# Side-chain chemistry of a nanobody against an archaeal epimerase/dehydratase domain protein

A surface that mixes charged and nonpolar side chains poses a chemical problem: a binder must cover the hydrophobic groups without stranding their charged neighbours away from water. The site considered here, formed by helices and adjoining loops, is such a surface. It belongs to an NAD-dependent epimerase/dehydratase domain-containing protein from a Euryarchaeota archaeon. All structures and binding effects below come from computation rather than measurement.

Target sequence: MPRIIHIDGVVDEFRIALVDRLQRAGADLARDIAEADVTVGLGEGASGDIVVVPSDSPHGAAKLIVRVHDLIVPSGGGEWGTGILSGWVEGVKRGDIEDRPNNAKARHWVHVRDVVDALAILTMAEGDQIAKGTIDVCGRRAWAEQDVIEEIGLLWQRYLNAIHHSHTPESLSDVPSPVRASDVTHSNRPDLGPLHNALINASGEGWHPLVPMRTALMELIALSGG

Starting nanobody: EVQLVESGGGLVQAGGSLRLFCAASGFAFSEYFMAWLRQAPGKRREWVALILLYGYTKYADSVKDRFTISRDNAKNTVSLQMNSLKPEDTAIYFCARIDSNFNTLWGQGTQVTVSS

The predicted pose of the binder on its target:
Amino acid sequence: MPRIIHIDGVVDEFRIALVDRLQRAGADLARDIAEADVTVGLGEGASGDIVVVPSDSPHGAAKLIVRVHDLIVPSGGGEWGTGILSGWVEGVKRGDIEDRPNNAKARHWVHVRDVVDALAILTMAEGDQIAKGTIDVCGRRAWAEQDVIEEIGLLWQRYLNAIHHSHTPESLSDVPSPVRASDVTHSNRPDLGPLHNALINASGEGWHPLVPMRTALMELIALSGG
Amino acid sequence: EVQLVESGGGLVQAGGSLRLFCAASGFAFSEYFMAWLRQAPGKRREWVALILLYGYTKYADSVKDRFTISRDNAKNTVSLQMNSLKPEDTAIYFCARIDSNFNTLWGQGTQVTVSS
């Protein structure tokens, strides 16, 4: 029998991604909450069997609370918070980077695809595999703000070159690899242990986000205003 | 050997429709962004439509709501559905592959001519 899921919350790009992923996992969506095997509430103030909220946003009653930090939704995240990255992309495009990034703090950027993959596993779990309590979700790696802005700048210049100059790669080996920000003096990464353990219990594999930061930044650059 | 082969171009009357296809081979197709570009006579090559790995799409303002890009990762194809064609859409249309460094490779192109 397909697992029947009721999803409540604003219809935004995050919800669209989650719905698509659940359907690919074999779920059916209920129109009536009374027919659902699992209810999923999305966004600030939501309630349900599973509630997913941005960062430390308030939530209603839930059996499982999933707090998603530093989420990248390339087509626009609404309340889910791609705003700082989008702002940096626009600033680089204009040559107008007036605010200095705070390199004393890092973020743990995670792509929406990785998050909805994990959420689908947690939502489709049955019996003893059902997770409860509070789980934090973010990327494993720390990214200093200055390093991300520098990477955006490099990718933007390559984008401009691609659209203006050549149909062949000008320098496949000459472009520096993205700078990986590992020097974080004040990492505030949430404990990913509960997420890792819940995913092992539900699927046999832990939390292993797959989308590289460079790919996410390329998507932001490509999708932001032309 | 990486190959991008465009097809489906031709002559069409203004207001008409045309569907372009691009067959890709020689690379891990599902791991690349794909795009359509065009070059009108005497003009620079310009981007038309972009499709990313996870289905996100972006269109040039001049074609938005008239053109639709899609991809089939099982068949290694990209298509461009062009509706409500205008004479200014006349151009050679190129399929393009975009790698992780924004390096772009495109094929030989297919001619689209829109008569008034």

Residues are numbered sequentially along each chain, not by an antibody scheme. Every substitution is in the binder, and each design is compared with the working design, the best so far.

## Tryptophan in place of Phe33

Consider Trp33, in CDR1: predicted affinity rises sharply, and this becomes the working design. Phenylalanine lies against the target's helical Met218 and Glu219, and tryptophan also reaches Ala222. The larger ring probably covers the helix more fully, outweighing a lost contact between binder Tyr54 and target His111.

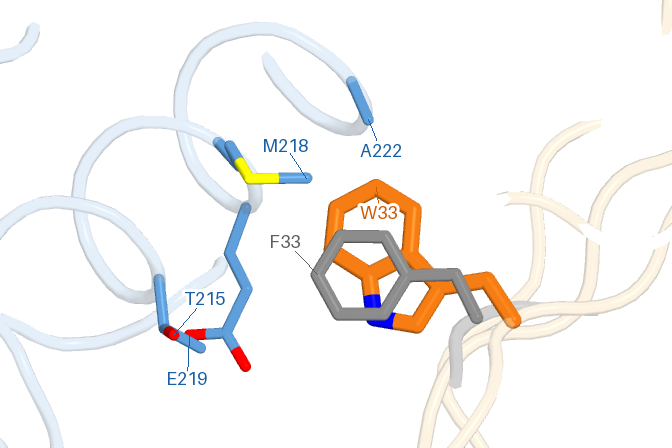
Tryptophan (orange) in place of Phe33 (gray), with target Met218, Glu219 and Ala222 (blue). Dashes in these pictures mark polar contacts in a single prediction; the description keeps to bonds found in a majority of the models.

## Valine in place of Ser100

The Val100 substitution in CDR3 greatly reduces predicted affinity and is discarded. Serine only grazes target Arg214 and Met218; valine does likewise and brushes Thr215. A branched, nonpolar group may sit poorly beside the arginine's charge.

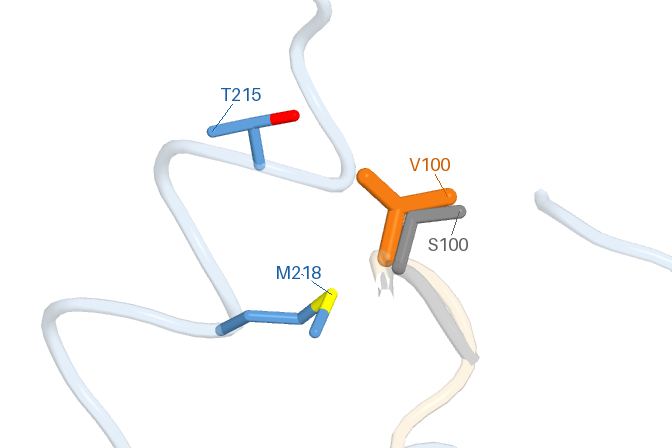
Valine in place of Ser100, with target Thr215 and Met218.

## Asparagine in place of Tyr56, lysine in place of Asn101

With Asn56 and Lys101 installed, the nanobody is expected to bind far more weakly. No reliable pose emerges. Tyr56, in CDR2, hydrogen-bonds to target Glu13 and rests on Pro74 and Leu223, while Asn101 hydrogen-bonds to target Arg214. Losing the ring or bringing positive charge toward arginine could each be responsible.

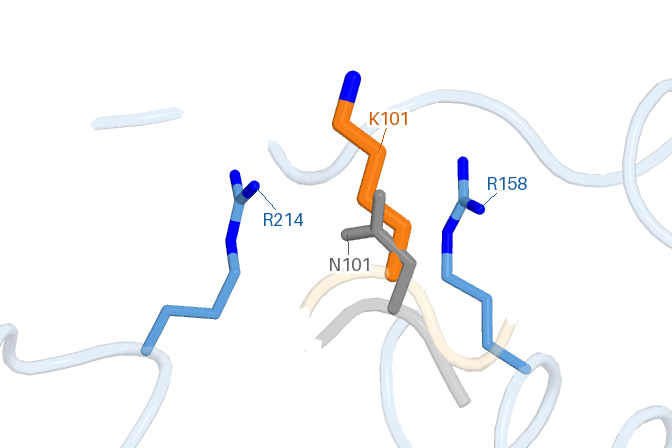
Lysine in place of Asn101, with target Arg158 and Arg214.

## Valine in place of Tyr54, tyrosine in place of Lys58

Val54 with Tyr58 signals a large predicted loss of affinity. In the working design, these CDR2 positions cover target Arg113 and Leu223 respectively, and the lysine hydrogen-bonds to the Leu223 backbone. The variant has no dependable pose to show which change matters.

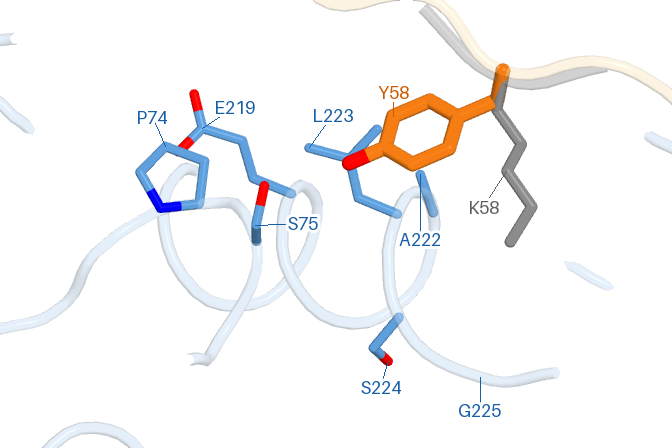
Tyrosine in place of Lys58, laid onto the earlier pose, near target Leu223, Ser224 and Gly225.

## Valine in place of Phe29, phenylalanine in place of Trp33

For Val29 with Phe33, the prediction is impaired binding. Position 29 makes no lasting target contact in either form. The smaller ring at 33 gives up target Ala222, and binder Tyr56 loses target Glu13, although other contacts form. This agrees with the earlier gain from tryptophan, though valine may contribute.

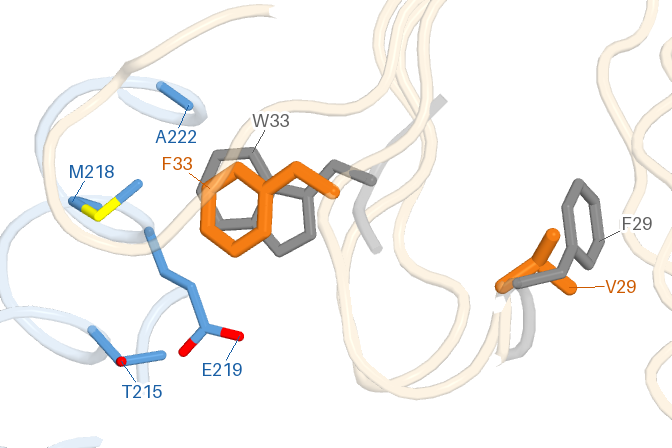
Valine in place of Phe29 and phenylalanine in place of Trp33, with target Met218, Glu219 and Ala222.

## Glutamine in place of Tyr54

Consider Gln54 alone: modelled affinity falls. Glutamine still touches target Arg113, but binder Tyr56 loses target Glu13 and Pro74. The ring at 54 may both suit arginine's flat charged group and help position its neighbour.

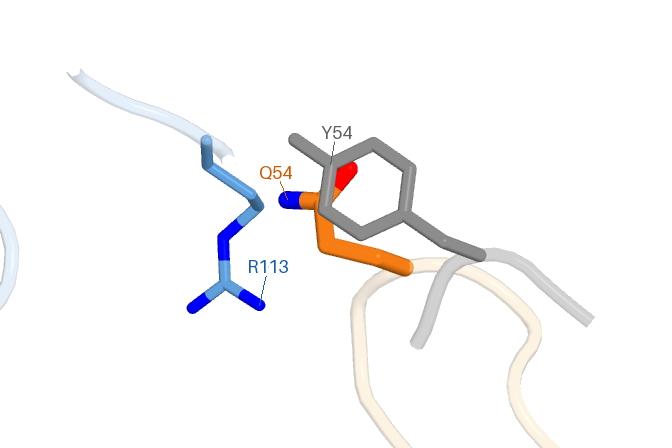
Glutamine in place of Tyr54, with target Arg113.

## Phenylalanine in place of Tyr54, glutamate in place of Asn101

The Phe54 and Glu101 substitutions greatly reduce predicted affinity. Phenylalanine keeps target Arg113 and adds His111. Glutamate turns the hydrogen bond with target Arg214 into a salt bridge, and its backbone bonds to Arg158. These apparently favourable contacts do not explain the loss.

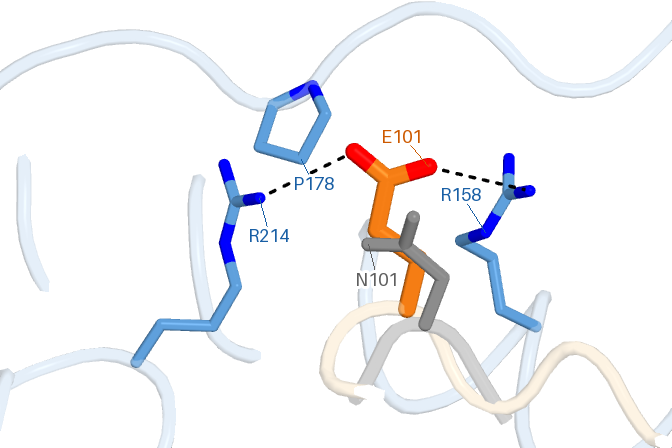
Glutamate in place of Asn101, with target Arg158 and Arg214.

## Aspartate in place of Ser100, methionine in place of Asn101

With Asp100 and Met101 installed, the nanobody is predicted to bind better, and both are carried forward. Where serine barely reached, aspartate forms a salt bridge and a backbone hydrogen bond with target Arg214. Methionine gives up asparagine's bond to that arginine and lies against target Arg158 and Val175. The pair plausibly divides charge pairing and packing between them, but neither is tested alone.

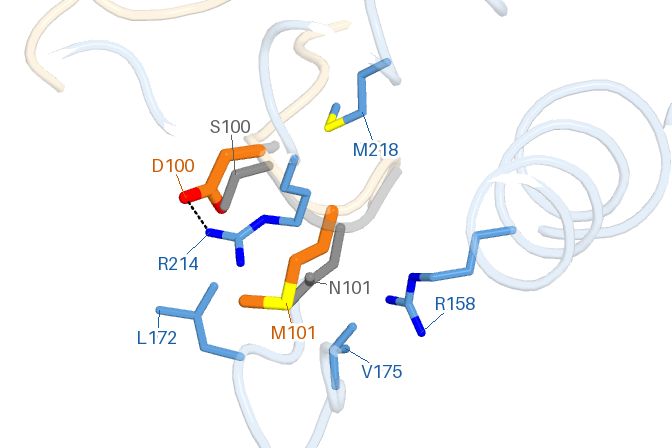
Aspartate in place of Ser100 and methionine in place of Asn101, with target Arg158, Val175 and Arg214.

## Threonine in place of Ala28, glutamine in place of Tyr54

Thr28 with Gln54 signals a steep drop in predicted affinity. Position 28, in CDR1, has no stable target contact before or after, and glutamine again retains target Arg113. The contacts leave the drop unexplained, although glutamine was already unfavourable alone.

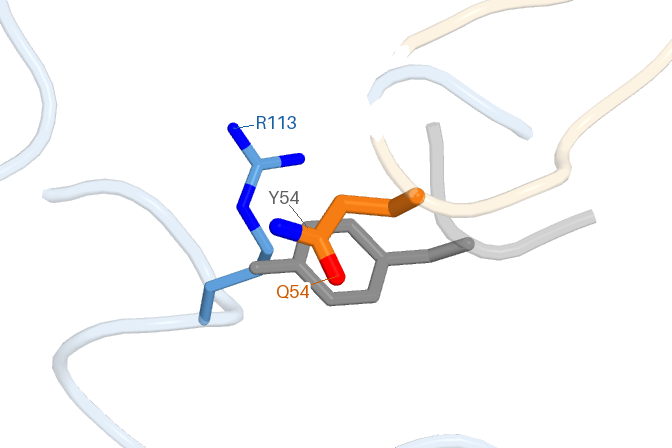
Glutamine in place of Tyr54, with target Arg113.

## Phenylalanine in place of Arg97, glutamate in place of Asp99

For Phe97 with Glu99, the prediction is severe impairment, with no trustworthy pose. Arg97 has no consistent target contact, and Asp99 only skims target Leu172 and Met218. They may instead help shape CDR3.

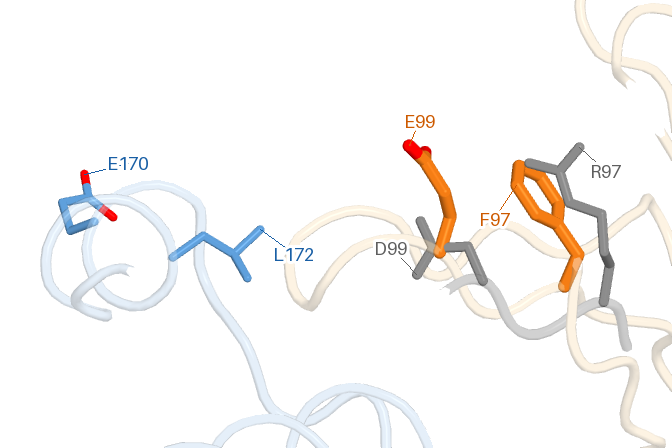
Phenylalanine in place of Arg97 and glutamate in place of Asp99, with target Glu170 and Leu172.

## Isoleucine in place of Thr57, leucine in place of Thr104

Consider Ile57 with Leu104: predicted affinity rises, and both join the working design. Position 57, in CDR2, still just grazes target Leu223, and position 104, in CDR3, still meets target Ala162. Binder framework residue Leu37 now contacts target Ile163. Better nonpolar packing around this helix is plausible, though the gain cannot be assigned to either substitution.

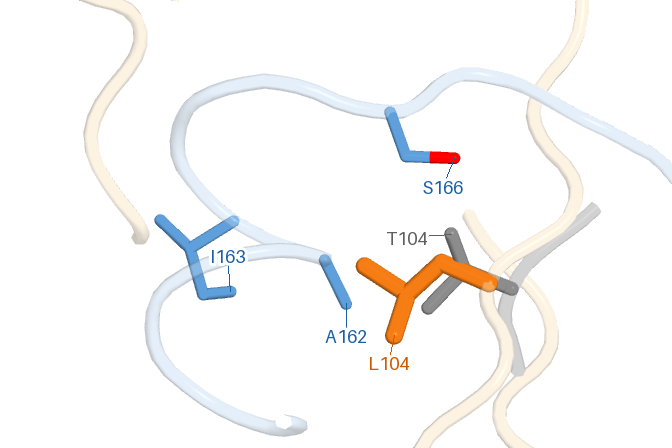
Leucine in place of Thr104, with target Ala162, Ile163 and Ser166.

## Phenylalanine in place of Tyr56

The Phe56 substitution greatly reduces computed affinity. The ring keeps target Pro74 and Leu223 and adds Ser75, but loses Glu13. Since only a hydroxyl is removed, its hydrogen bond to that glutamate appears important.

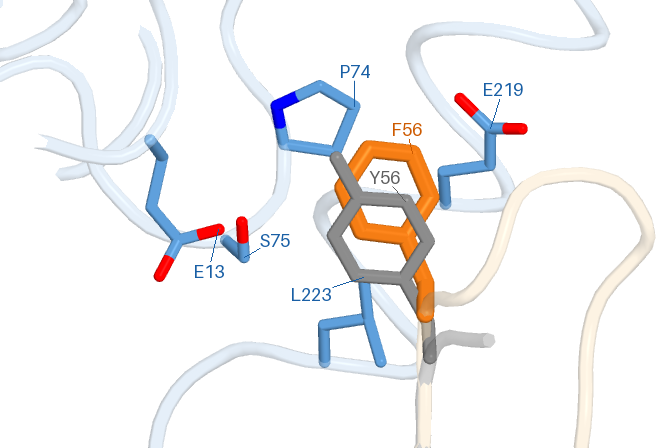
Phenylalanine in place of Tyr56, with target Glu13, Pro74, Ser75 and Leu223.

## Tryptophan in place of Leu52, asparagine in place of Lys58

With Trp52 and Asn58 installed, far weaker binding is expected. No reliable pose remains. Leu52, in CDR2, fits against target Glu219 and Leu223, while Lys58 hydrogen-bonds to the backbone of target Leu223 and Gly225. Tryptophan may crowd the helix, and asparagine may be too short.

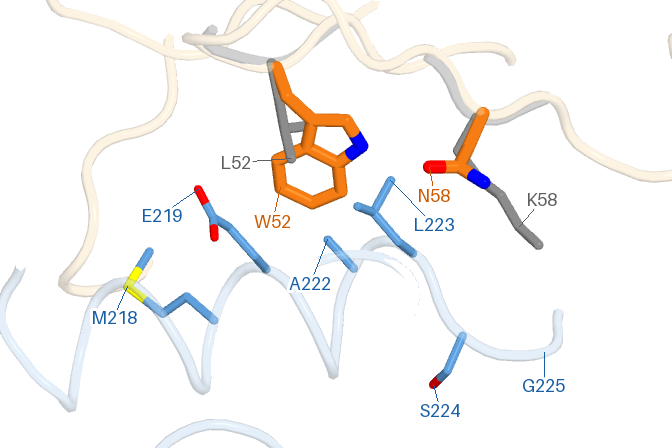
Tryptophan in place of Leu52 and asparagine in place of Lys58, laid onto the earlier pose, with target Glu219, Leu223 and Gly225.

## Tryptophan in place of Tyr56, arginine in place of Phe102

Trp56 with Arg102 signals a large predicted loss, and the pose becomes uncertain. Phe102, in CDR3, nestles among target Leu155, Arg158, Tyr159, Met218 and Ile221, a largely nonpolar setting that probably disfavours a positive charge. Tryptophan also lacks the hydroxyl that bonded to target Glu13.

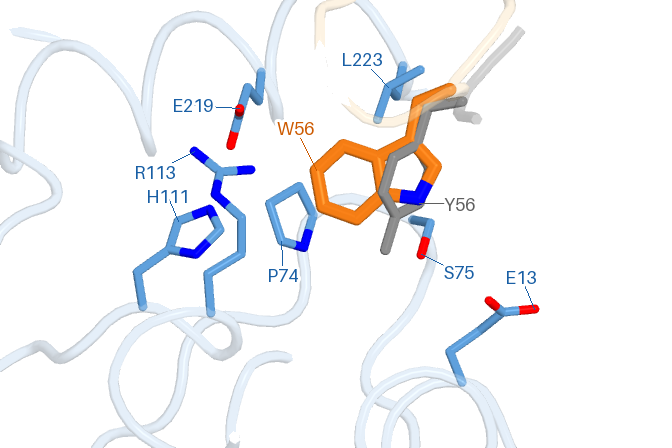
Tryptophan in place of Tyr56, with target Glu13, Pro74 and Leu223.

## Aspartate in place of Leu52, leucine in place of Phe102

For Asp52 with Leu102, the prediction is severe impairment, again without a dependable pose. Aspartate would put negative charge beside target Glu219, and leucine may underfill the space between target Tyr159 and Met218. Either could account for the result.

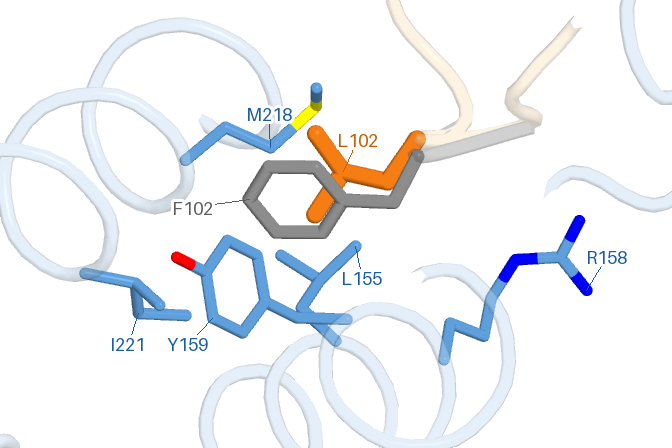
Leucine in place of Phe102, laid onto the earlier pose, with target Leu155, Tyr159, Met218 and Ile221.

## Phenylalanine in place of Leu52, serine in place of Asp99

Consider Phe52 with Ser99: predicted affinity falls sharply. Phenylalanine keeps leucine's contacts and adds target Ala222, while position 99 still skims target Met218. Binder Met101 gains packing, but Trp33 loses target Ala222 and Tyr56 loses target Glu13. The ring may displace its neighbours, though removing Asp99 could also matter.

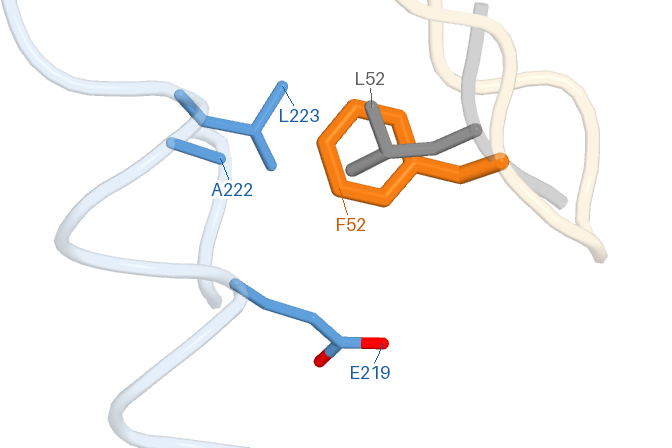
Phenylalanine in place of Leu52, with target Glu219, Ala222 and Leu223.

## Glutamate in place of Tyr32, asparagine in place of Leu104

The Glu32 and Asn104 substitutions greatly reduce predicted affinity. Position 32, in CDR1, makes no lasting target contact either way. Asparagine keeps target Ala162 and adds hydrogen bonds to its backbone and that of His167. These gains do not explain the outcome; shedding water from the amide, or losing tyrosine's support within CDR1, may cost more.

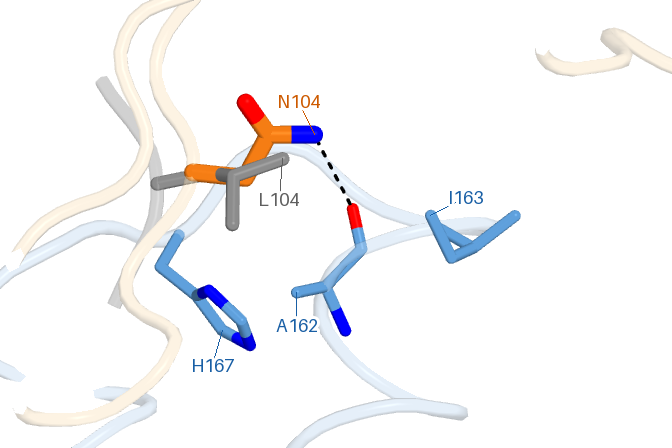
Asparagine in place of Leu104, with target Ala162, Ile163 and His167.

## The final design and what the target favours

The best design carries Trp33, Ile57, Asp100, Met101 and Leu104. Its modelled interface is confident, and its predicted binding far exceeds that of the start.

Final nanobody: EVQLVESGGGLVQAGGSLRLFCAASGFAFSEYWMAWLRQAPGKRREWVALILLYGYIKYADSVKDRFTISRDNAKNTVSLQMNSLKPEDTAIYFCARIDDMFNLLWGQGTQVTVSS

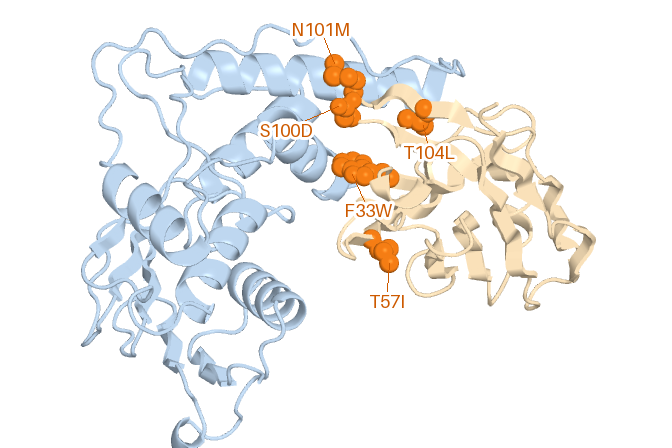
The final complex, with the target pale blue, the binder pale orange and the substituted side chains as orange spheres.

The predictions favour a large aromatic at binder position 33 over target Met218, Glu219 and Ala222, a hydroxyl-bearing tyrosine at 56 for target Glu13, and tyrosine at 54 against target Arg113. Evidence from paired substitutions supports aspartate at 100 for target Arg214, methionine at 101 along target Arg158, and nonpolar residues at 57 and 104. It also supports keeping the binder's Leu52, Lys58 at the target backbone around Leu223, and Phe102 in its nonpolar pocket.

The predictions disfavour valine at 100, glutamine at 54 and phenylalanine at 56. Less directly, they caution against bulk or negative charge at 52, positive charge at 101 or 102, and changes to the binder's Arg97 and Asp99. An added salt bridge or hydrogen bond does not by itself ensure better predicted binding.